# Fitting a nanobody to a DUF971 domain

A lone methionine sits in one strand of this binding site, its flexible, greasy side chain next to a lysine. The target is a DUF971 domain-containing protein from Ignavibacteriota, and the binder is a 124-residue nanobody. Every structure and binding effect here comes from computation, not measurement.

Target sequence: MNISPVKINIKDSRYLCINWDDGSESMLQLANLRKSCPCASCVAEKLNKPATYIPLLASAQLTIKDIKMVGNYAIQLVWQDEHDTGIYTFDKLKEGEY

Starting nanobody: EVQLVESGGGLVRAGGSLRLSCAASLRSSDIRIVSMGWFRQDPGKEREFVAAIDGRGSSTSYPDSVKGRFTISKDNARNAVYLQMNNLKPEDTAVYYCAVIVLYDSSREYYFYWGQGTQVTVSS

Folding the sequences together gives this model.
């Protein structure tokens, strides 16, 4: 059976916390989720930067405005700076790959 | 808690149309609908995404398998979502489930709820 979230919340303004339907839990840093955004634009930007590059991220880039359902396999994170093109799969969220 | 009531399923010949309805009952004014959608599942198969609409009704999403044939719409006053299914094919036969993501404003928690399902059968 496909894994699905039951509950999602933000903890301490720093973590995306997910309760899964198999009873497990995930706690992912918002900063890591934003830095690892899988959308084409973010991936292209990372490829054009040196490996030692550390992005300067403003508070609005690290604050979740909304979460949207994407199929049966992912969520879309909408950030306060209106960046909303990142699709985060449940498998990778559960495995902590972000 | 949120309760979902689906209706509109049934038996239809290939090429026909059906309209599914899903109404969400919210037990508290602290709860806001963030997204509503439709999924379908055949026995023994994985659940398949069919359509989604955001809480404002301004953004919709469909997989290629139904794009151009299915349309999702929302009645915000009734907290209801509809799925218009046209040009139905035998491959569309499944149990169709309504799903909703809600946000509890005071706790800032998102919850996922699923309906009980309604059967759609498309005969060749």
């Amino acid at each position: 059976m496909n894994i699905s979230p039951v509950k999602i919340n933000i903890k301490d303004s720093r973590y995306l916390c997910i309760n899964w339907d198999d009873g497990s839990e995930s706690m992912l840093q918002l900063a890591n989720l934003r830095k690892s955004c899988p959308c084409a634009s973010c991936v292209a930007e990372k490829l054009n930067k040196p490996a030692t590059y550390i992005p300067l991220l403003a508070s609005a880039q690290l604050t979740i405005k909304d979460i949207k359902m994407v199929g049966n396999y992912a969520i879309q994170l909408v950030w306060q700076d209106e960046h909303d093109t990142g699709i985060y799969t449940f498998d990778k969220l559960k495995e902590g790959e972000y | 808690e949120v309760q979902l009531v689906e209706s509109g399923g049934g038996l239809v010949r290939a090429g026909g149309s059906l309209r599914l309805s899903c109404a969400a009952s919210l037990r508290s004014s602290d709860i806001r609908i963030v997204s509503m959608g439709w999924f379908r599942q055949d026995p023994g198969k994985e659940r398949e995404f069919v359509a989604a609409i955001d809480g404002r009704g301004s953004s919709t999403s469909y997989p290629d398998s139904v794009k151009g044939r299915f349309t999702i719409s929302k009645d915000n006053a009734r907290n209801a979502v509809y799925l218009q299914m046209n040009n139905l094919k035998p491959e569309d036969t499944a149990v169709y489930y309504c799903a909703v993501i809600v946000l509890y404003d005071s706790s800032r928690e998102y919850y996922f709820y699923w309906g009980q399902g309604t059967q759609v059968t498309v005969s060749s």

Numbering is sequential along each chain, with no antibody scheme applied. The methionine is target Met69, which meets the binder's framework Phe39 and CDR3 Ile101. Binder Tyr110 and Phe112, also in CDR3, make backbone hydrogen bonds to another target strand, at Ile8 and Val6 respectively. Each trial modifies the running best, initially this starting design.

## Trial 1: p.Ala52Tyr and p.Tyr110Trp

With p.Ala52Tyr and p.Tyr110Trp, the binder is predicted to bind better than the start. In CDR2, Tyr52 reaches target Lys68, where alanine had no steady contact. Trp110 keeps the backbone bond and extends its contacts from target Ile8 and Ile67 to Ile10 and Ile64, while binder Arg108 gains a hydrogen bond to the Ile64 backbone. Both larger rings plausibly help, and both carry forward.

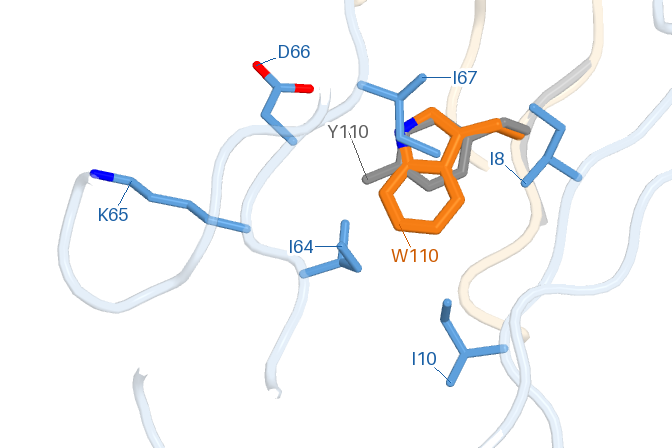
The p.Tyr110Trp replacement (old side chain gray, new orange) near target Ile8, Ile10, Ile64 and Ile67 (blue). Here and below, any dashes link polar atoms that lie close in one sampled model; a bond that most other predictions lack is treated as absent in the text.

## Trial 2: p.Val34Ile, p.Tyr111Ala and p.Phe112Thr

Consider p.Val34Ile, p.Tyr111Ala and p.Phe112Thr. Together they badly hurt predicted binding, leaving no reliable pose. CDR1's Val34 only grazed the target, but Tyr111 lay against target Lys7 and Phe112 against Pro5, Val6, Ile8 and Met69. Losing that nonpolar surface is a plausible cause.

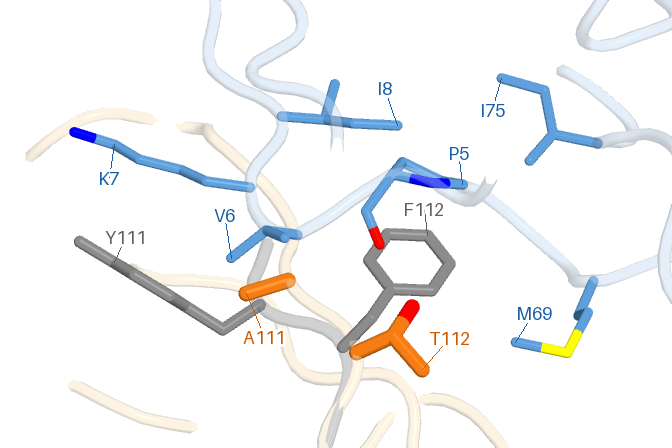
The p.Phe112Thr and p.Tyr111Ala replacements, overlaid on the earlier pose, near target Pro5, Lys7 and Met69.

## Trial 3: p.Trp110Phe

With p.Trp110Phe in place, the binder is expected to bind worse. Phenylalanine keeps the backbone bond and touches target Ile64, Asp66 and Ile67, but no longer nestles against Ile8 and Ile10. Binder Phe39 also leaves target Gly71. The smaller ring seems unable to span this isoleucine patch.

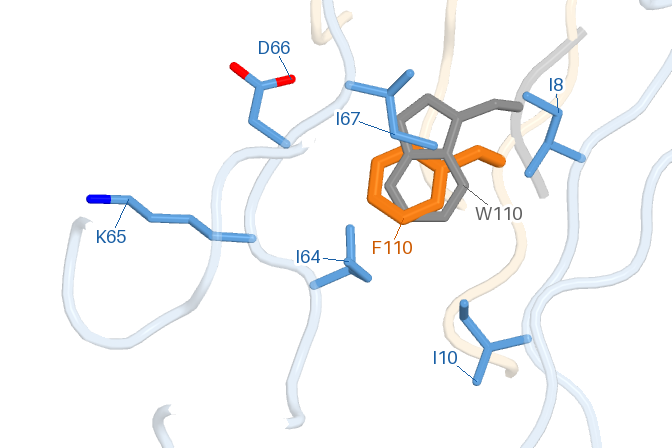
The p.Trp110Phe replacement near target Ile8, Ile10, Ile64 and Ile67.

## Trial 4: p.Tyr52Arg, p.Tyr111Gln and p.Phe112Arg

The combined p.Tyr52Arg, p.Tyr111Gln and p.Phe112Arg change sharply weakens predicted binding, and no dependable complex emerges. Arg52 would bring positive charge toward target Lys68, Gln111 removes the ring beside Lys7, and Arg112 puts a charge into nonpolar surroundings. Their individual effects cannot be separated.

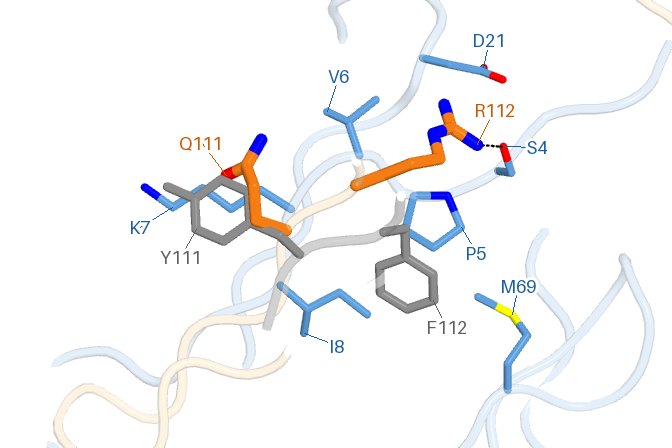
The p.Phe112Arg and p.Tyr111Gln replacements near target Pro5, Val6, Lys7 and Ile8.

## Trial 5: p.Ile101Trp, p.Arg108Glu and p.Trp110Leu

For p.Ile101Trp, p.Arg108Glu and p.Trp110Leu, the computed result is a large loss, with the binder's placement uncertain. Tryptophan may crowd target Met69, glutamate cannot donate arginine's hydrogen bond to the Ile64 backbone, and leucine offers the isoleucine patch less surface.

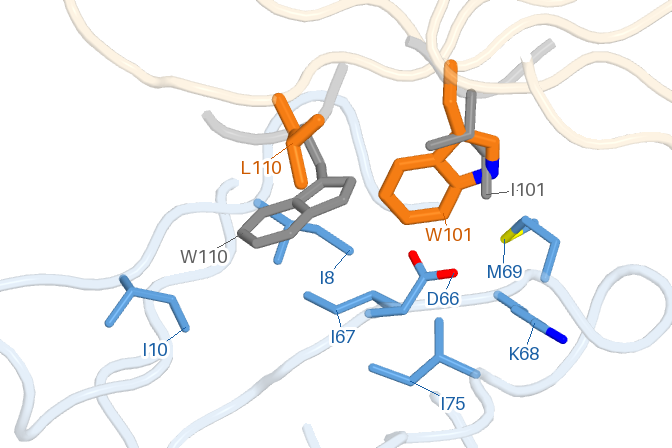
The p.Trp110Leu and p.Ile101Trp replacements near target Ile8, Ile67 and Met69.

## Trial 6: p.Glu109Gln and p.Trp110Tyr

Pairing p.Glu109Gln with p.Trp110Tyr is strongly unfavorable for modelled binding and yields no trustworthy pose. Glutamine removes the charge behind the salt bridge to target Lys7, while tyrosine restores the smaller starting ring. The start had a pose with Tyr110, so that ring alone seems an incomplete explanation.

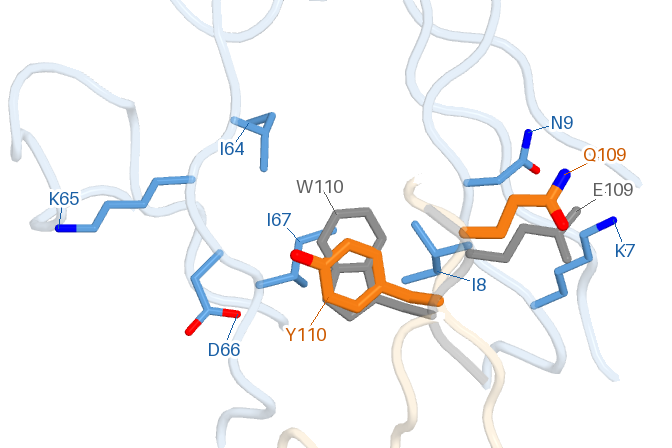
The p.Trp110Tyr and p.Glu109Gln replacements near target Lys7, Ile8 and Asn9.

## Trial 7: p.Ile101Met

The p.Ile101Met variant is predicted to be a better binder than the running best. The side chain trades target Met69 for Ile67 and Lys68, perhaps because unbranched methionine can bend along the strand. Binder Tyr111 gains a hydrogen bond to target Lys7, while binder Tyr52 loses touch with Lys68. Met101 carries forward.

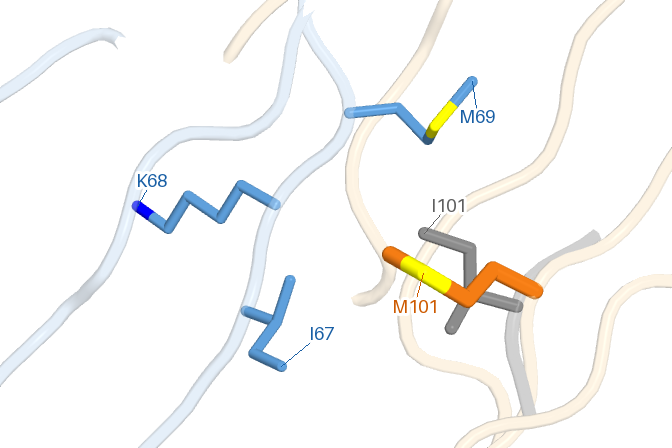
The p.Ile101Met replacement near target Ile67, Lys68 and Met69.

## Trial 8: p.Arg108Gln and p.Trp110Phe

Take p.Arg108Gln with p.Trp110Phe. The pair severely hurts computed binding, and the pose becomes unreliable. Arg108 was hydrogen bonding to the backbone of target Ile64 and Lys65, which shorter glutamine may not reach. That could compound the cost of Phe110 seen earlier.

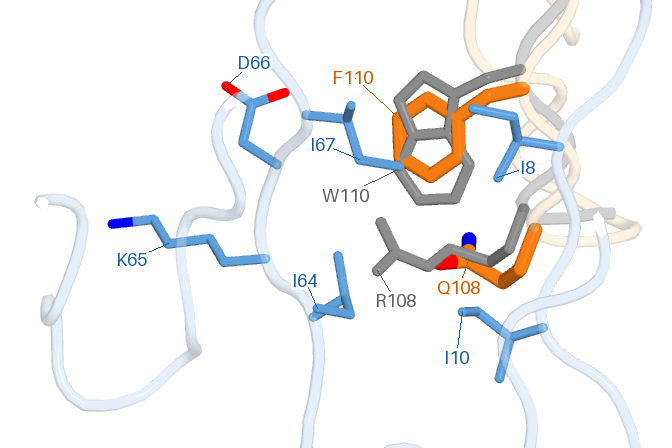
The p.Trp110Phe and p.Arg108Gln replacements near target Ile8, Ile64 and Lys65.

## Trial 9: p.Val34Ser

Carrying p.Val34Ser, the binder is expected to bind worse. Valine only brushed target Asp66 and Ile67, whereas serine hydrogen bonds to the Ile67 backbone. Binder Phe39 gains contact with target Met69, but binder Trp110 loses Ile64. In this setting, the new bond may not repay that loss.

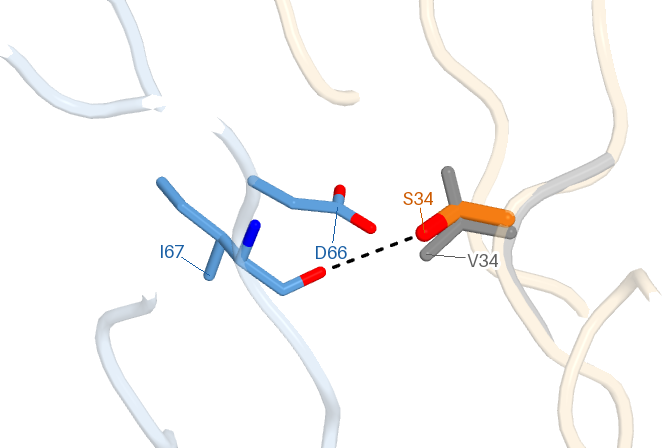
The p.Val34Ser replacement near target Asp66 and Ile67.

## Trial 10: p.Tyr52Val and p.Arg108Trp

The p.Tyr52Val and p.Arg108Trp change is about neutral for predicted binding, so the running best stays. Valine gives up Tyr52's current contact with target Met69, which binder Phe39 picks up. Trp108 exchanges arginine's backbone bonds for contact with target Ile10. Binder Trp110 loses target Ile64, and Tyr111 its bond to Lys7. The new nonpolar contacts may offset the losses.

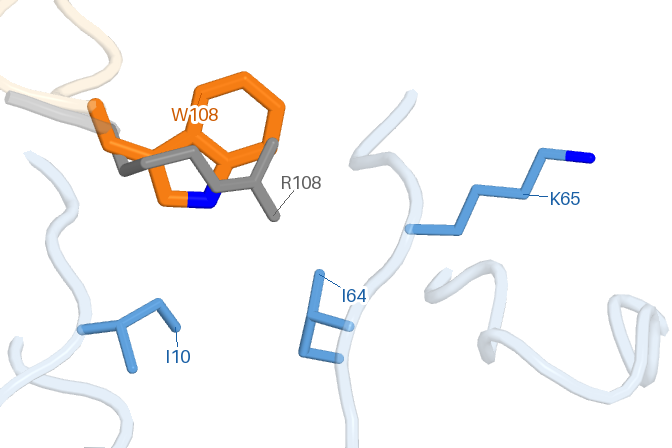
The p.Arg108Trp replacement near target Ile10, Ile64 and Lys65.

## Trial 11: p.Ser35Pro, p.Tyr52Pro and p.Tyr111Arg

For p.Ser35Pro, p.Tyr52Pro and p.Tyr111Arg, the modelled result is a loss. Ser35 skimmed target Met69 and Tyr52 rested against it, but neither proline makes steady contact, though binder Met36 now does. Arg111 sits close to target Lys7, replacing a hydrogen bond with likely charge repulsion. Binder Met101 and Glu109 also lose target Lys68 and Asn9, respectively.

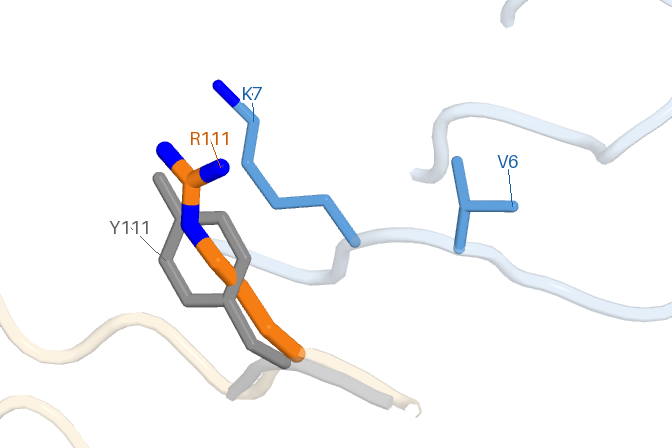
The p.Tyr111Arg replacement near target Val6 and Lys7.

## Trial 12: p.Arg108Tyr and p.Phe112Met

Together, p.Arg108Tyr and p.Phe112Met are unfavorable for predicted binding. Tyr108 touches target Ile10 and bonds to the Ile64 backbone, but not to Lys65. Met112 keeps the backbone bond to target Val6 and contact with Met69, yet stops covering Pro5, Val6 and Ile8. Binder Met101 also slips off target Lys68. Methionine may be too narrow a substitute for the ring.

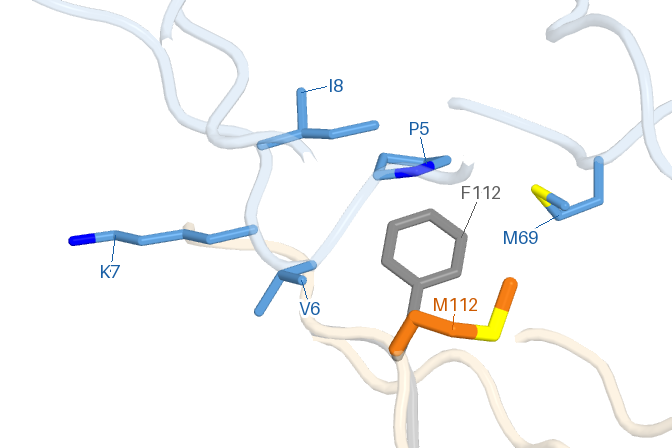
The p.Phe112Met replacement near target Pro5, Val6, Ile8 and Met69.

## Trial 13: p.Val34Ser, p.Ser35Tyr and p.Met101Ile

With p.Val34Ser, p.Ser35Tyr and p.Met101Ile, the binder is predicted to bind far better than the running best. Ser34 now hydrogen bonds to target Asp66 and, through its backbone, to Lys68. Tyr35 and the restored Ile101 both lie against target Lys68 and Met69. Binder Trp110 gains a hydrogen bond to target Asp66 and framework Trp114 reaches Met69, although Tyr111 loses its bond to Lys7.

Ser34 alone was a predicted loss, and Met101 had beaten isoleucine, so these residues appear to depend on their neighbors. Tyr35 may reshape the fit, but no trial tests it singly. All three carry forward.

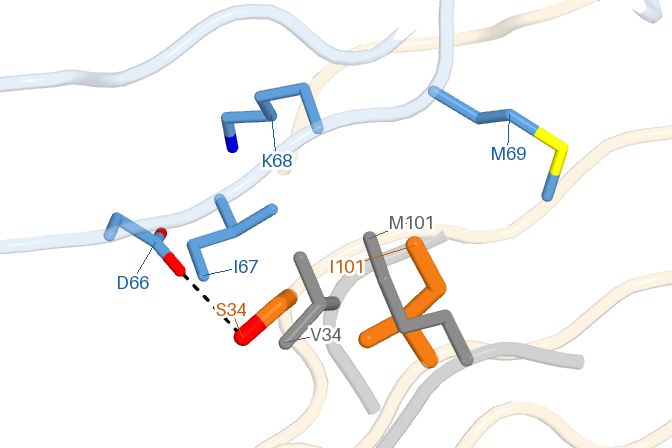
The p.Met101Ile and p.Val34Ser replacements near target Asp66, Ile67, Lys68 and Met69.

## Trial 14: p.Tyr35Ala and p.Ile101Tyr

Now consider p.Tyr35Ala and p.Ile101Tyr. They greatly hurt predicted binding. Ala35 has no steady contact, and Tyr101 keeps target Met69 and bonds to the Ile67 backbone but leaves Lys68. Binder Tyr52 and Phe49 gain contacts, while Ser34, Phe39 and Arg47 lose theirs with target Asp66, Gly71 and Asn72, respectively. Moving the ring from position 35 to 101 seems to unsettle the wider interface.

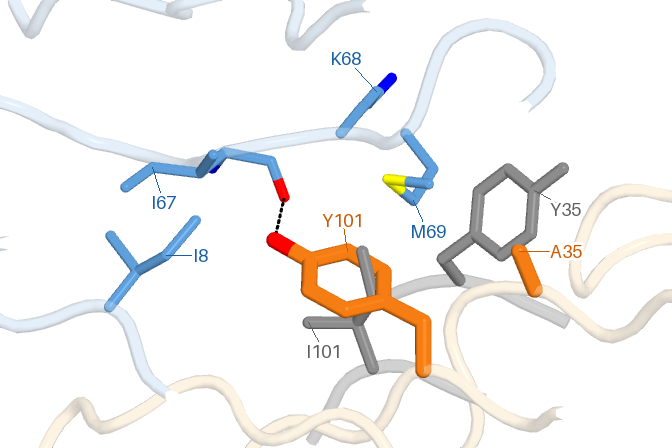
The p.Ile101Tyr and p.Tyr35Ala replacements near target Ile67, Lys68 and Met69.

## Trial 15: p.Trp110Phe and p.Tyr111Leu

With p.Trp110Phe and p.Tyr111Leu in place, the binder is expected to bind worse. Phenylalanine again gives up side-chain contact with target Ile8 and Ile10, and it lacks the ring NH to bond with Asp66. Leu111 still rests against target Lys7, while binder Arg108 loses its bond to the Lys65 backbone.

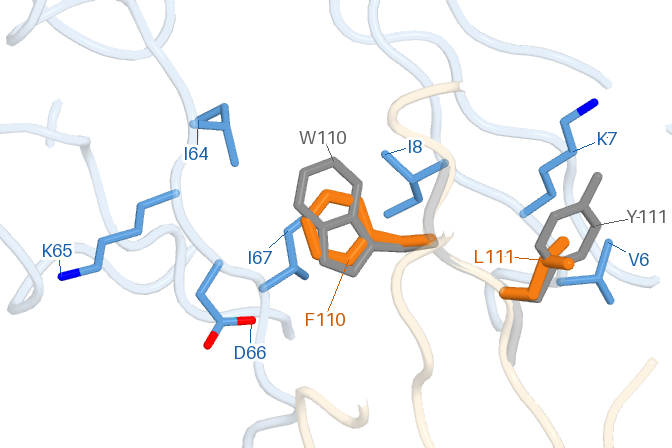
The p.Trp110Phe and p.Tyr111Leu replacements near target Lys7, Ile8 and Asp66.

## Trial 16: p.Tyr111Leu

The p.Tyr111Leu change alone is roughly neutral for computed binding and is not kept. Leucine takes over the contact with target Lys7, and binder Arg108 again loses its Lys65 bond. This points to Phe110 as the source of the previous trial's loss.

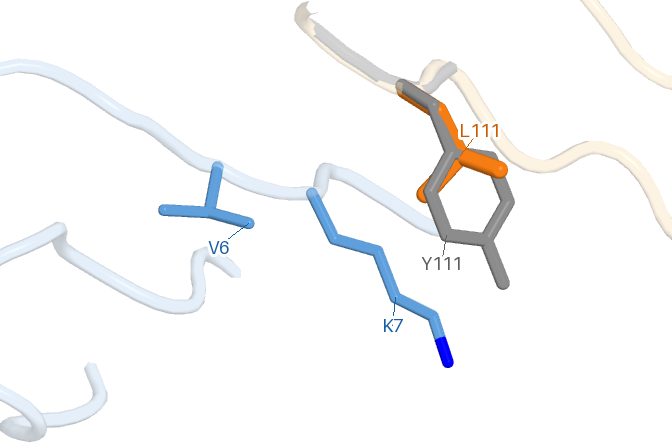
The p.Tyr111Leu replacement near target Val6 and Lys7.

## Trial 17: p.Tyr111Gln

For p.Tyr111Gln, the predicted result is near parity, and tyrosine stays. Glutamine makes only glancing contact with target Val6 and Lys7, and binder Glu109 loses its salt bridge to Lys7. Contacts with this lysine apparently contribute little in this design.

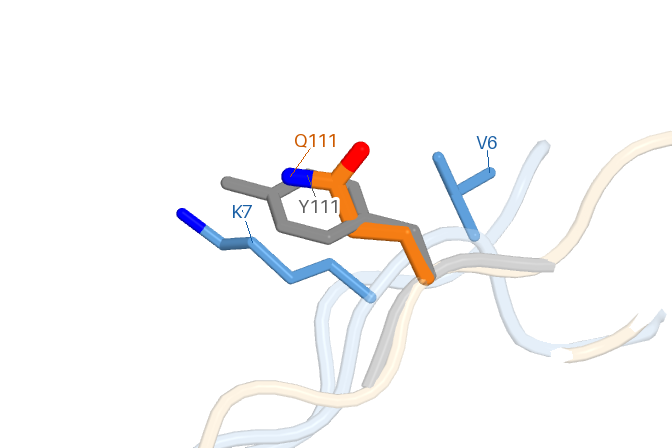
The p.Tyr111Gln replacement near target Val6 and Lys7.

## Trial 18: p.Trp110Leu and p.Phe112Leu

Combining p.Trp110Leu and p.Phe112Leu is highly unfavorable for modelled binding, with no convincing placement. Leucine is hydrophobic, but it probably cannot cover what the rings did on either side of target Ile8, and it offers Asp66 no side-chain hydrogen bond.

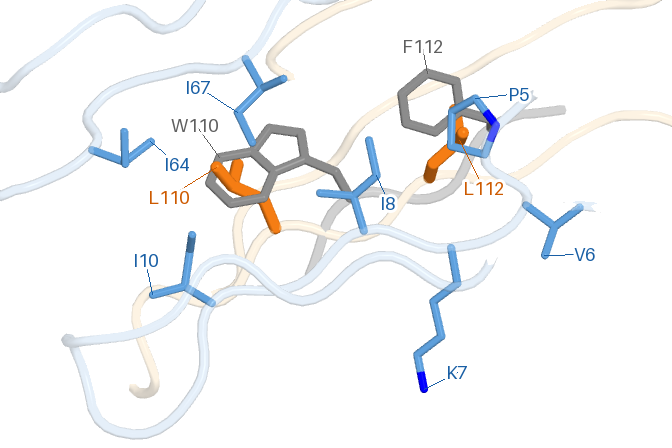
The p.Trp110Leu and p.Phe112Leu replacements near target Pro5, Ile8, Ile10 and Ile67.

## Trial 19: p.Arg108Leu and p.Phe112Lys

The p.Arg108Leu and p.Phe112Lys variant is predicted to be a much poorer binder, and its pose is unresolved. Leucine cannot supply arginine's bonds to the backbone of target Ile64 and Lys65. Lysine would put a charge among target Pro5, Val6, Ile8 and Met69, which is probably costly.

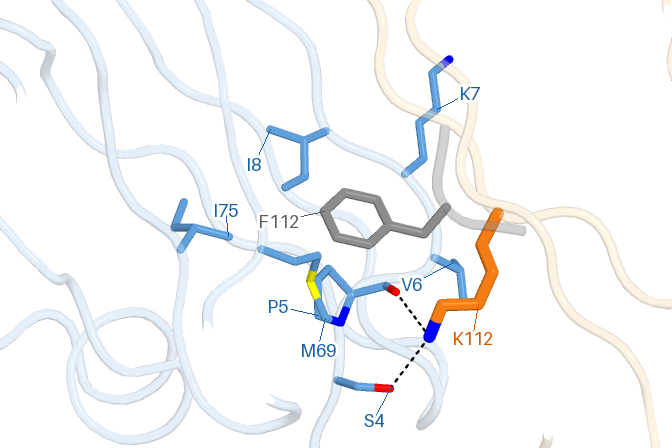
The p.Phe112Lys replacement near target Pro5, Val6, Ile8 and Met69.

## The best design

The design from trial 13 is the overall best, with a confidently modelled interface and far better predicted binding than the start. Its net replacements are p.Val34Ser, p.Ser35Tyr, p.Ala52Tyr and p.Tyr110Trp, although Tyr52 ends without a steady target contact.

Final nanobody: EVQLVESGGGLVRAGGSLRLSCAASLRSSDIRISYMGWFRQDPGKEREFVAYIDGRGSSTSYPDSVKGRFTISKDNARNAVYLQMNNLKPEDTAVYYCAVIVLYDSSREWYFYWGQGTQVTVSS

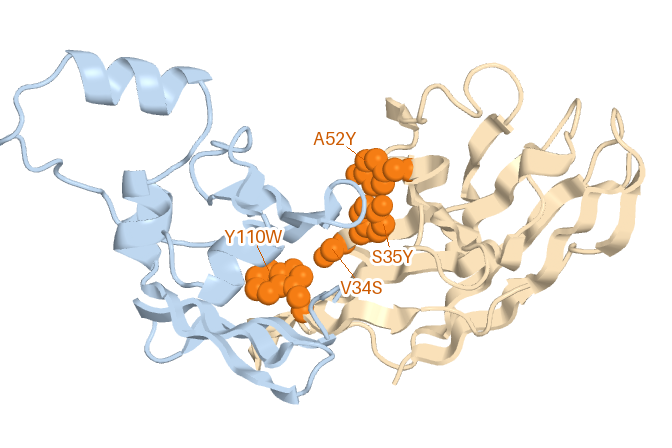
The final complex, with the target pale blue, the binder pale orange and side chains that differ from the start as orange spheres.

## What this target wants

The predictions favor a CDR3 that pairs its backbone with target Val6 and Ile8 and presents large rings alongside. At binder position 110, tryptophan spans target Ile8, Ile10, Ile64 and Ile67 and bonds to Asp66. At 112, phenylalanine covers target Pro5, Val6, Ile8 and Met69. Every variant replacing either residue fares worse, though most carry other replacements too.

Around target Lys68 and Met69, the predictions favor a cooperating set on the binder: small, polar Ser34, aromatic Tyr35 and aliphatic Ile101. Framework Phe39 and Trp114 add further cover for the methionine.

Binder position 111 is more forgiving, accepting leucine or glutamine. Arg108 suits the target backbone at Ile64 and Lys65, though a variant with tryptophan there holds level. The modelled outcomes argue against smaller side chains at 110 and, less directly, against smaller or charged ones at 112, bulky rings at 101, and added positive charge beside target Lys7.